User: The target is a PAAR domain-containing protein from Enterobacterales. Which site does this antibody Fv occupy?

Target: MRKIIVKSSPTSTGGKVLEGIETITIDGFGTTLIGMQASCPACLKRVGNIVAKGPHQQFIKGIPIALEGDVVACGCPEGANVLMPLTSRVGVK

Starting Fv: VH: EVQLVQSGAEVKKPGSSVKVSCKASGYDDEYDPFHWVRQAPGQGLEWIGEIYPFNGGTKYNQKFKDRATLTVDKSTSTAYMELSSLRSEDTAVYYCARRDIEKRILGFAVWGQGTLVTVSS VL: DIQMTQSPSSVSASVGDRVTITCKASQSIEDYRAWYQQKPGKSPKLLIYKGSNLASGVPSRFSDSGSGTDFTLTISSLQPEDFATYFCQQLGSYPVTFGGGTKVEIK

Computed backbone of the complex, before any changes:
């Protein structure tokens, strides 16, 4: 089960998810979509788009929701900056 | 409306060290690094390095890595730049600067007022 | 290190003139660039970042155009408050580097 990512969710390089839908929340945090941005303190580019990793079957207005294990396309090597769950009781397979 | 306030001007002898402070006032985001930049009189801008307040992580310009030490005190929102083994060519105005990552302002949006360090025998 | 070659080093211009300042990066920096204005005795002020984004309060007469290696700051109609020194910057690769500066002087 992959947990759903929300605004403020941590990343493996020490960054955080910067965006989420304020009206669709989990534990008071907005649900994050693929293409939204996260930060990365480990590289000078500092910010990158969230890119889907593996299958995504849950969509909001045609855009896949971001899940645990999705990656941030920042200045780090491909795949190094990975989304981690904040505190989510909700996931998808 | 973050402001960066630096310590006052310093006069130093060759071979000594200087430590410049940079206090962030107003809203401060520990996910925004402090950058340090210097400018010799009548010259351009030279990046010294950065420090990330959240975990204390640093990156240095290779030119300075053996002489510069960046630290941060999160409880006071104050960054420090220490430069050792000073030479006359280290005479410059030293600036701290920050981006605003939350708002995606990816240039140096906020600058301190600068600290003149004069190195003379 | 990515070298930033800025030209010209100075320009004399009159109010109302179009002024262009060019930077060349020794390697592609994509749009990870910025422009700063500095007046004597003052800290640099951010004008433009991440390609063509204007910083808050910066007039639309300032613009950026170009590629990942060659890019230009344009002041479309020079105003009295624009007499200053301008710097380009790359933020694409460590170490952060700046151009040598362009002093814009009143003719």
């Amino acid at each position: 089960m992959r947990k759903i990512i929300v605004k403020s969710s941590p990343t493996s390089t020490g960054g955080k998810v910067l965006e989420g839908i304020e009206t669709i929340t989990i534990d008071g945090f907005g649900t994050t979509l693929i293409g939204m941005q996260a930060s990365c303190p480990a590289c000078l580019k500092r910010v990158g788009n969230i890119v889907a990793k593996g299958p995504h079957q849950q969509f909001i207005k045609g855009i896949p929701i971001a899940l645990e294990g999705d990656v941030v396309a920042c200045g780090c090597p491909e795949g190094a900056n990975v989304l981690m769950p904040l505190t989510s009781r909700v996931g998808v397979k | 409306e973050v402001q960066l306030v630096q310590s006052g001007a310093e006069v130093k002898k060759p071979g000594s060290s200087v430590k410049v402070s940079c206090k962030a006032s107003g809203y401060d985001d520990e996910y925004d690094p402090f950058h340090w930049v210097r400018q010799a009189p009548g010259q351009g801008l030279e990046w010294i390095g950065e420090i990330y307040p959240f975990n204390g992580g640093t990156k240095y310009n290779q030119k300075f890595k053996d002489r510069a030490t960046l630290t941060v005190d999160k409880s006071t929102s104050t960054a420090y730049m220490e430069l050792s083994s000073l030479r006359s060519e280290d005479t410059a105005v030293y600036y701290c600067a920050r981006r605003d990552i939350e708002k995606r302002i990816l240039g140096f949006a906020v600058w301190g007022q600068g600290t003149l360090v004069t190195v003379s025998s | 290190d990515i070298q930033m070659t800025q030209s010209p080093s100075s320009v004399s211009a009159s109010v109302g003139d179009r002024v262009t300042i060019t930077c060349k990066a020794s390697q592609s920096i994509e749009d990870y660039r910025a422009w700063y204005q500095q007046k004597p005795g003052k800290s640099p002020k951010l004008l433009i970042y991440k390609g063509s984004n204007l910083a808050s309060g910066v007039p639309s007469r300032f613009s950026d155009s170009g590629s990942g290696t060659d890019f230009t700051l344009t002041i479309s109609s020079l105003q009295p408050e624009d007499f200053a020194t301008y710097f380009c910057q790359q933020l694409g690769s460590y170490p952060v580097t700046f151009g040598g500066g362009t002093k814009v002087e009143i003719k």

Advisor: It covers strands bearing K16 and Q37 and loops bearing L18, E19 and P41 to R46, a surface mixing positive charge with hydrophobic patches. Numbering runs sequentially along each chain. Every structure and outcome here is a computed prediction, with nothing measured in a lab.

User: What does heavy-chain R99→F do?

Advisor: This CDR-H3 arginine hydrogen-bonds to the backbone of target L44 but sits near target R46, another positive charge. Predicted affinity rises, and the design becomes the incumbent, the base for further replacements. Phenylalanine rests against R46, probably trading repulsion for favorable ring packing.

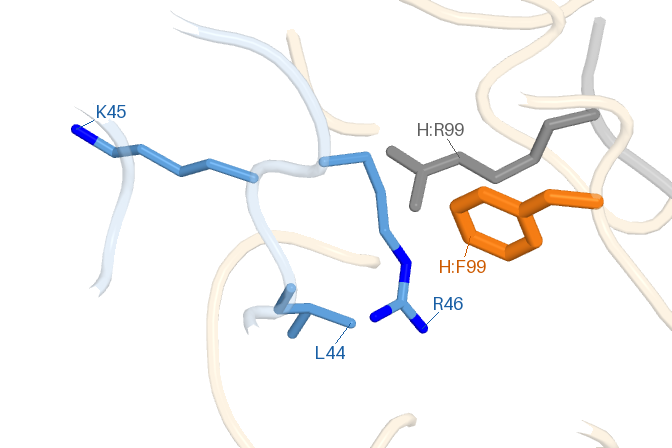
Heavy-chain R99→F, with the old side chain gray, the new one orange, and target L44, K45 and R46 blue. Each close-up shows one of several predicted models, with close polar atoms joined by dashes; only those that persist from model to model count as bonds in the text.

User: And heavy-chain I101→L?

Advisor: The isoleucine, also in CDR-H3, lies against target P41 and R46. The replacement is expected to hurt, so the incumbent stays. Leucine reaches the same residues, leaving the drop unexplained, though its different branching may fit less well.

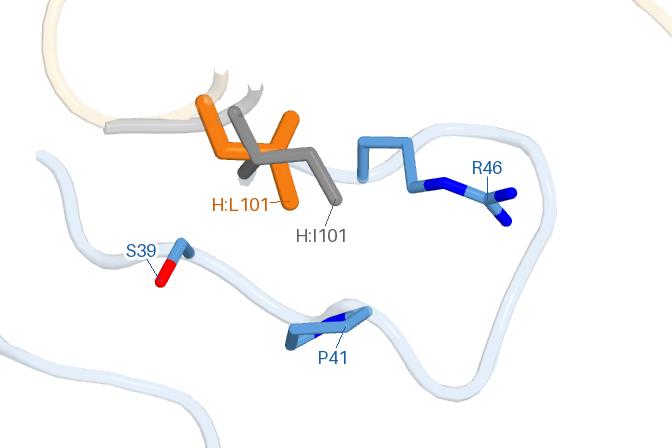
Heavy-chain I101→L beside target S39, P41 and R46.

User: What about heavy-chain Y27→V?

Advisor: This CDR-H1 tyrosine has no consistent contact with the target. Predicted affinity holds about level, and tyrosine stays. Valine finds no partner either, which likely explains the indifference.

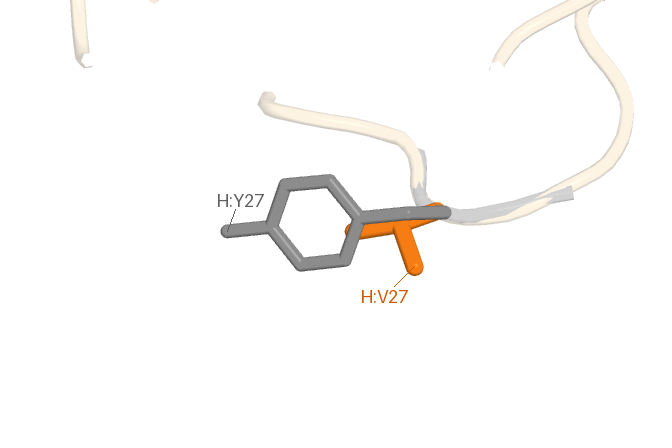
Heavy-chain Y27→V, with the old binder overlaid on the new pose and no target residue near enough to draw.

User: Heavy-chain F54→Q?

Advisor: In CDR-H2, the phenylalanine covers target T13 and G14. Expected binding is essentially unchanged, so the incumbent stands. Glutamine only grazes G14, but heavy-chain Y31, Y52 and I101 gain packing against target G15, G14 and L18, respectively, perhaps compensating.

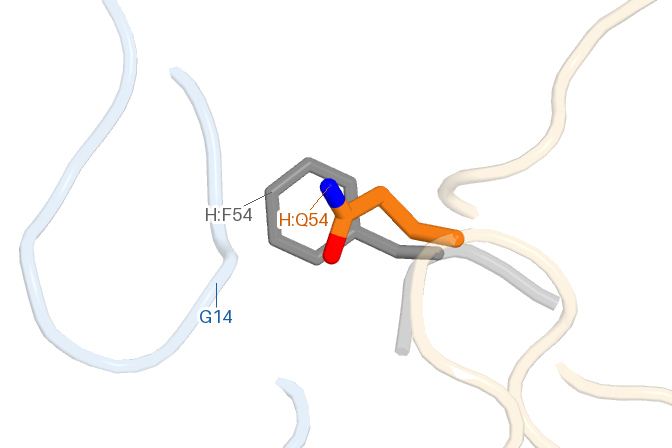
Heavy-chain F54→Q near target G14, with the old binder overlaid on the new pose.

User: How does heavy-chain F99→W fare?

Advisor: The incumbent's phenylalanine leans on target R46. Predicted affinity falls, and phenylalanine is retained. Tryptophan touches target L44 as well as R46, so lost contact is not the explanation; the larger ring may simply suit the space less well.

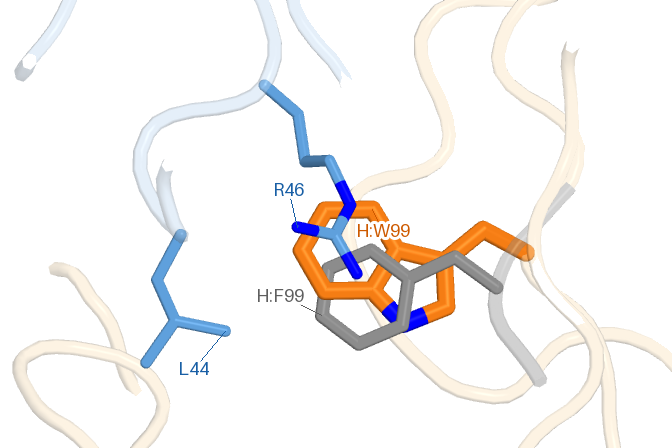
Heavy-chain F99→W beside target L44 and R46.

User: What about heavy-chain Y52→M / light-chain Y94→L?

Advisor: Y52, in CDR-H2, hydrogen-bonds to the target's T13 backbone and contacts its P41 and A42. Y94, in CDR-L3, meets target L44. Predicted affinity falls sharply, and the pair is dropped. No reliable bound arrangement emerges, so the new contacts are unknown. Losing aromatic surface may matter, but neither replacement can be singled out.

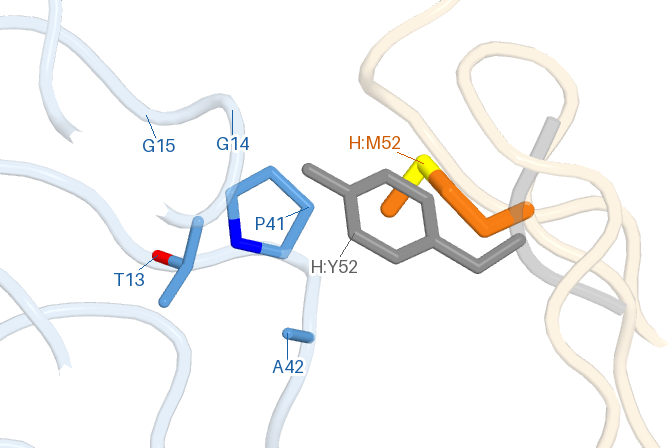
Heavy-chain Y52→M overlaid on the earlier design's pose, near target T13, G14, P41 and A42.

User: And heavy-chain D29→S / light-chain Y32→F?

Advisor: D29, in CDR-H1, brushes target K16, while Y32, in CDR-L1, lies along target K45. The pair is expected to hurt badly and is set aside. Both contacts persist, and others appear, including a salt bridge from heavy-chain E102 to target K7, so contacts do not explain the result. Removing a negative charge and a hydroxyl near lysines could be costly.

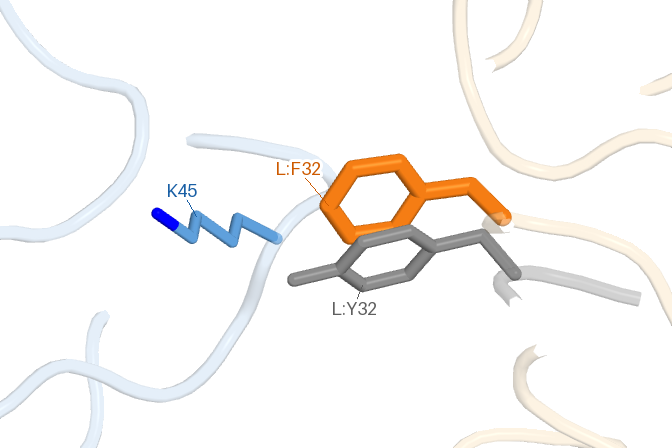
Light-chain Y32→F beside target K45.

User: Heavy-chain Y52→A / heavy-chain L106→W?

Advisor: Y52 engages target T13, P41 and A42, and L106, in CDR-H3, sits against target R46 and V47. A steep fall in predicted affinity leaves the incumbent in place. The antibody cannot be positioned with confidence. Alanine might leave a gap and tryptophan might crowd the target, but their effects are not separated.

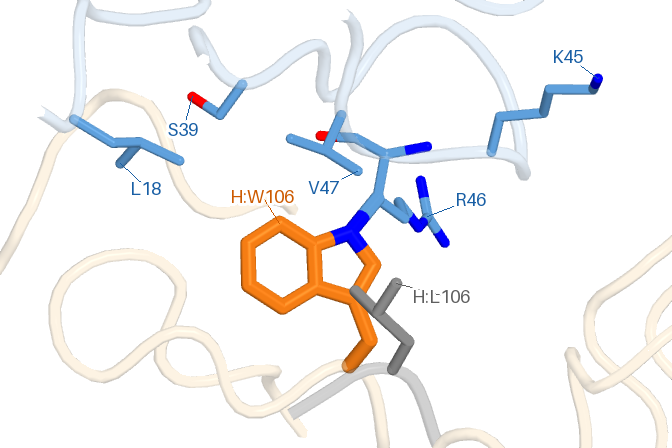
Heavy-chain L106→W among target L18, S39, K45, R46 and V47.

User: What does heavy-chain R104→M do?

Advisor: This CDR-H3 arginine lies across the target's L18 and E19, forming a salt bridge with E19 and a hydrogen bond to its Q37. Predicted affinity falls a long way, so arginine stays. The resulting pose is uncertain. Methionine is long but uncharged, suggesting that the polar interactions matter.

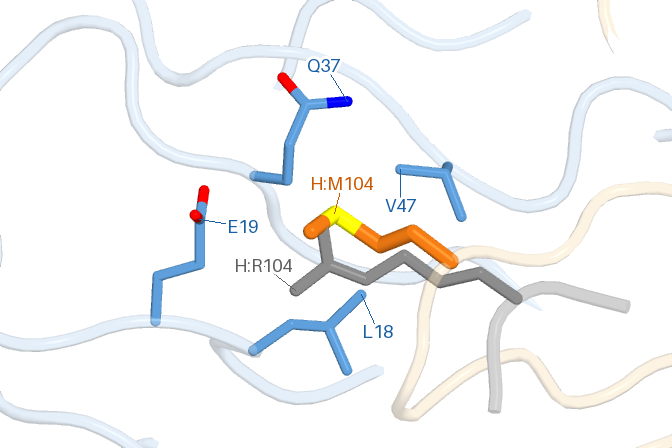
Heavy-chain R104→M near target L18, E19, Q37 and V47.

User: How about heavy-chain Y27→R / heavy-chain L106→W?

Advisor: Y27 has no regular partner, whereas L106 contacts target R46 and V47. This design is expected to hurt greatly and is discarded. It yields no dependable pose. Tryptophan is the likelier cause, since position 27 tolerates valine, but arginine there is not tested alone.

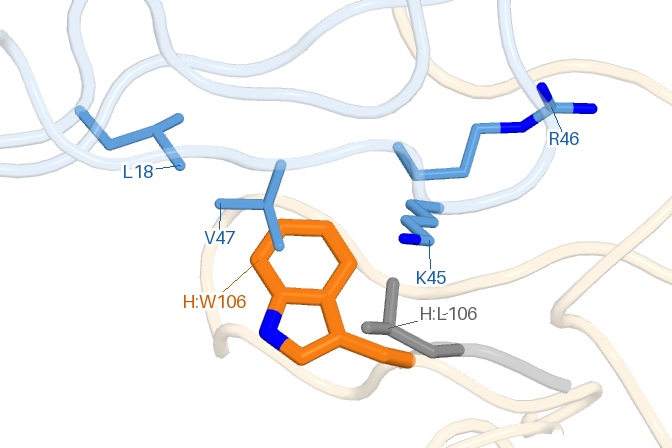
Heavy-chain L106→W beside target L18, K45, R46 and V47.

User: And light-chain G92→N?

Advisor: The CDR-L3 glycine makes glancing contact with target L44. The replacement is expected to help, and this design becomes the incumbent. Asparagine also just skims L44, so these contacts offer no clear reason, although an amide could suit the nearby basic residues.

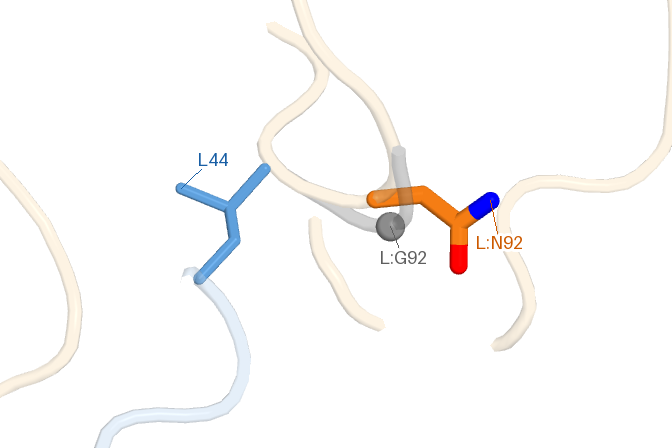
Light-chain G92→N beside target L44.

User: Light-chain Y94→S?

Advisor: The tyrosine ring rests on target L44. Predicted affinity falls steeply, and tyrosine is kept. Serine hardly reaches L44, and contacts shift elsewhere: heavy-chain H35 and Y52 lose hydrogen bonds to target R46 and T13, while new salt bridges form. A small side chain probably leaves L44 poorly covered. The earlier paired design with leucine here is also consistent with a need for the ring.

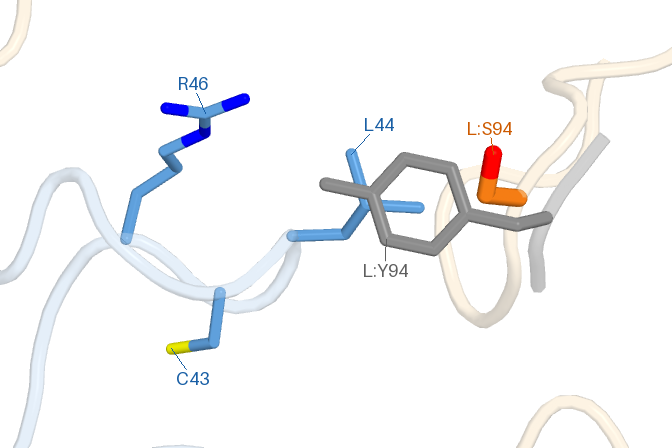
Light-chain Y94→S near target C43, L44 and R46.

User: What about heavy-chain K103→R / light-chain V96→A?

Advisor: Neither K103, in CDR-H3, nor V96, in CDR-L3, touches the target consistently in the incumbent. Predicted affinity rises, and both replacements are carried forward. R103 still lacks a partner, and A96 lightly touches target L44. Heavy-chain Y52 and I101 gain packing against target G14 and L18, and heavy-chain E102 pairs with target K7. Meanwhile, the hydrogen bonds from heavy-chain H35 to target R46 and heavy-chain Y52 to target T13 disappear, as does heavy-chain P33's contact with target P41. The interface may settle differently, but neither replacement can take sole credit.

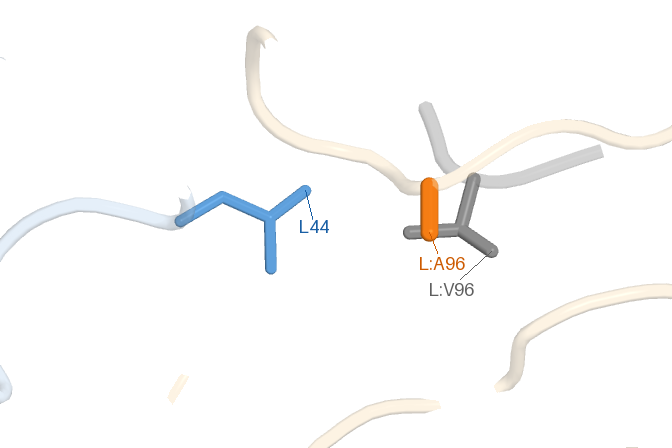
Light-chain V96→A beside target L44.

User: How does heavy-chain R104→E fare?

Advisor: The arginine still engages target L18, E19 and Q37. Reversing its charge is expected to hurt severely, so the incumbent stands. Glutamate contacts L18 and Q37 but puts negative charge beside E19, and the incumbent's hydrogen bond from light-chain N92 to target K45 is lost. Together with the methionine result, this suggests that position 104 needs its salt bridge.

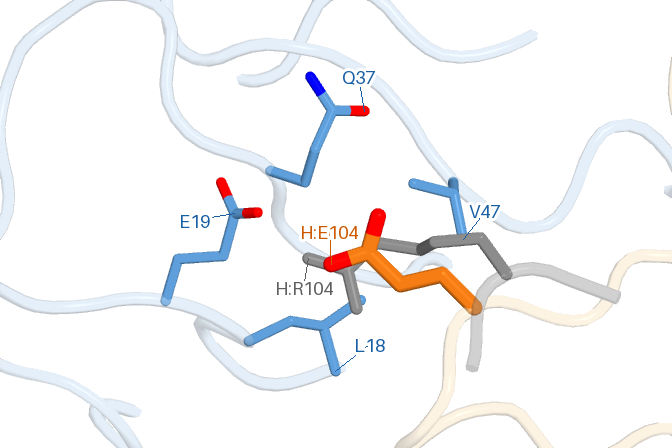
Heavy-chain R104→E near target L18, E19, Q37 and V47.

User: And heavy-chain E50→T / light-chain N92→R?

Advisor: E50, in CDR-H2, forms a salt bridge with target R46, and N92 hydrogen-bonds to target K45. Predicted affinity falls heavily, and neither replacement is adopted. The modelled complex is too uncertain to show contacts. Removing an acid and adding a base plausibly both disfavor this positive loop, though their shares are unknown.

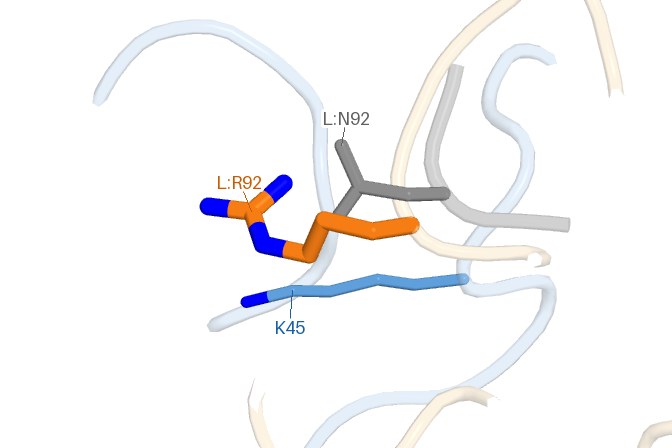
Light-chain N92→R beside target K45.

User: Which design ranks highest overall?

Advisor: The one carrying heavy-chain R99→F / heavy-chain K103→R / light-chain G92→N / light-chain V96→A. Its predicted affinity is far above the starting design's, and its interface is modelled with confidence.

Its sequence: VH: EVQLVQSGAEVKKPGSSVKVSCKASGYDDEYDPFHWVRQAPGQGLEWIGEIYPFNGGTKYNQKFKDRATLTVDKSTSTAYMELSSLRSEDTAVYYCARFDIERRILGFAVWGQGTLVTVSS VL: DIQMTQSPSSVSASVGDRVTITCKASQSIEDYRAWYQQKPGKSPKLLIYKGSNLASGVPSRFSDSGSGTDFTLTISSLQPEDFATYFCQQLNSYPATFGGGTKVEIK

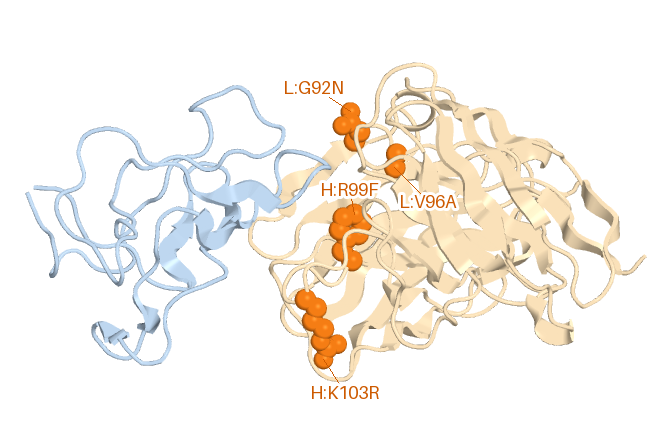
The whole final complex, with the target pale blue, the binder pale orange and side chains that differ from the start as orange spheres.

User: What does this target want from a binder?

Advisor: The predictions favor acidic, aromatic and polar partners around the target's basic loop: heavy-chain E50 and F99 for R46, and light-chain E30, Y32 and N92 for K45. Target L44 takes hydrophobic cover from light-chain L91 and Y94, the latter also hydrogen-bonding to R46. Target E19 calls for a positive partner, heavy-chain R104. Heavy-chain Y31, Y52, I101 and L106 supply further aromatic and aliphatic packing, while heavy-chain E102 offers an acid to target K7.

Single replacements most clearly support heavy-chain F99, I101 and R104 and light-chain Y94. The predictions argue against arginine or tryptophan at heavy-chain 99, leucine at heavy-chain 101, losing the positive charge at heavy-chain 104, and shrinking light-chain 94. They also suggest leaving heavy-chain D29, E50, Y52 and L106 and light-chain Y32 alone, though that caution rests only on paired replacements.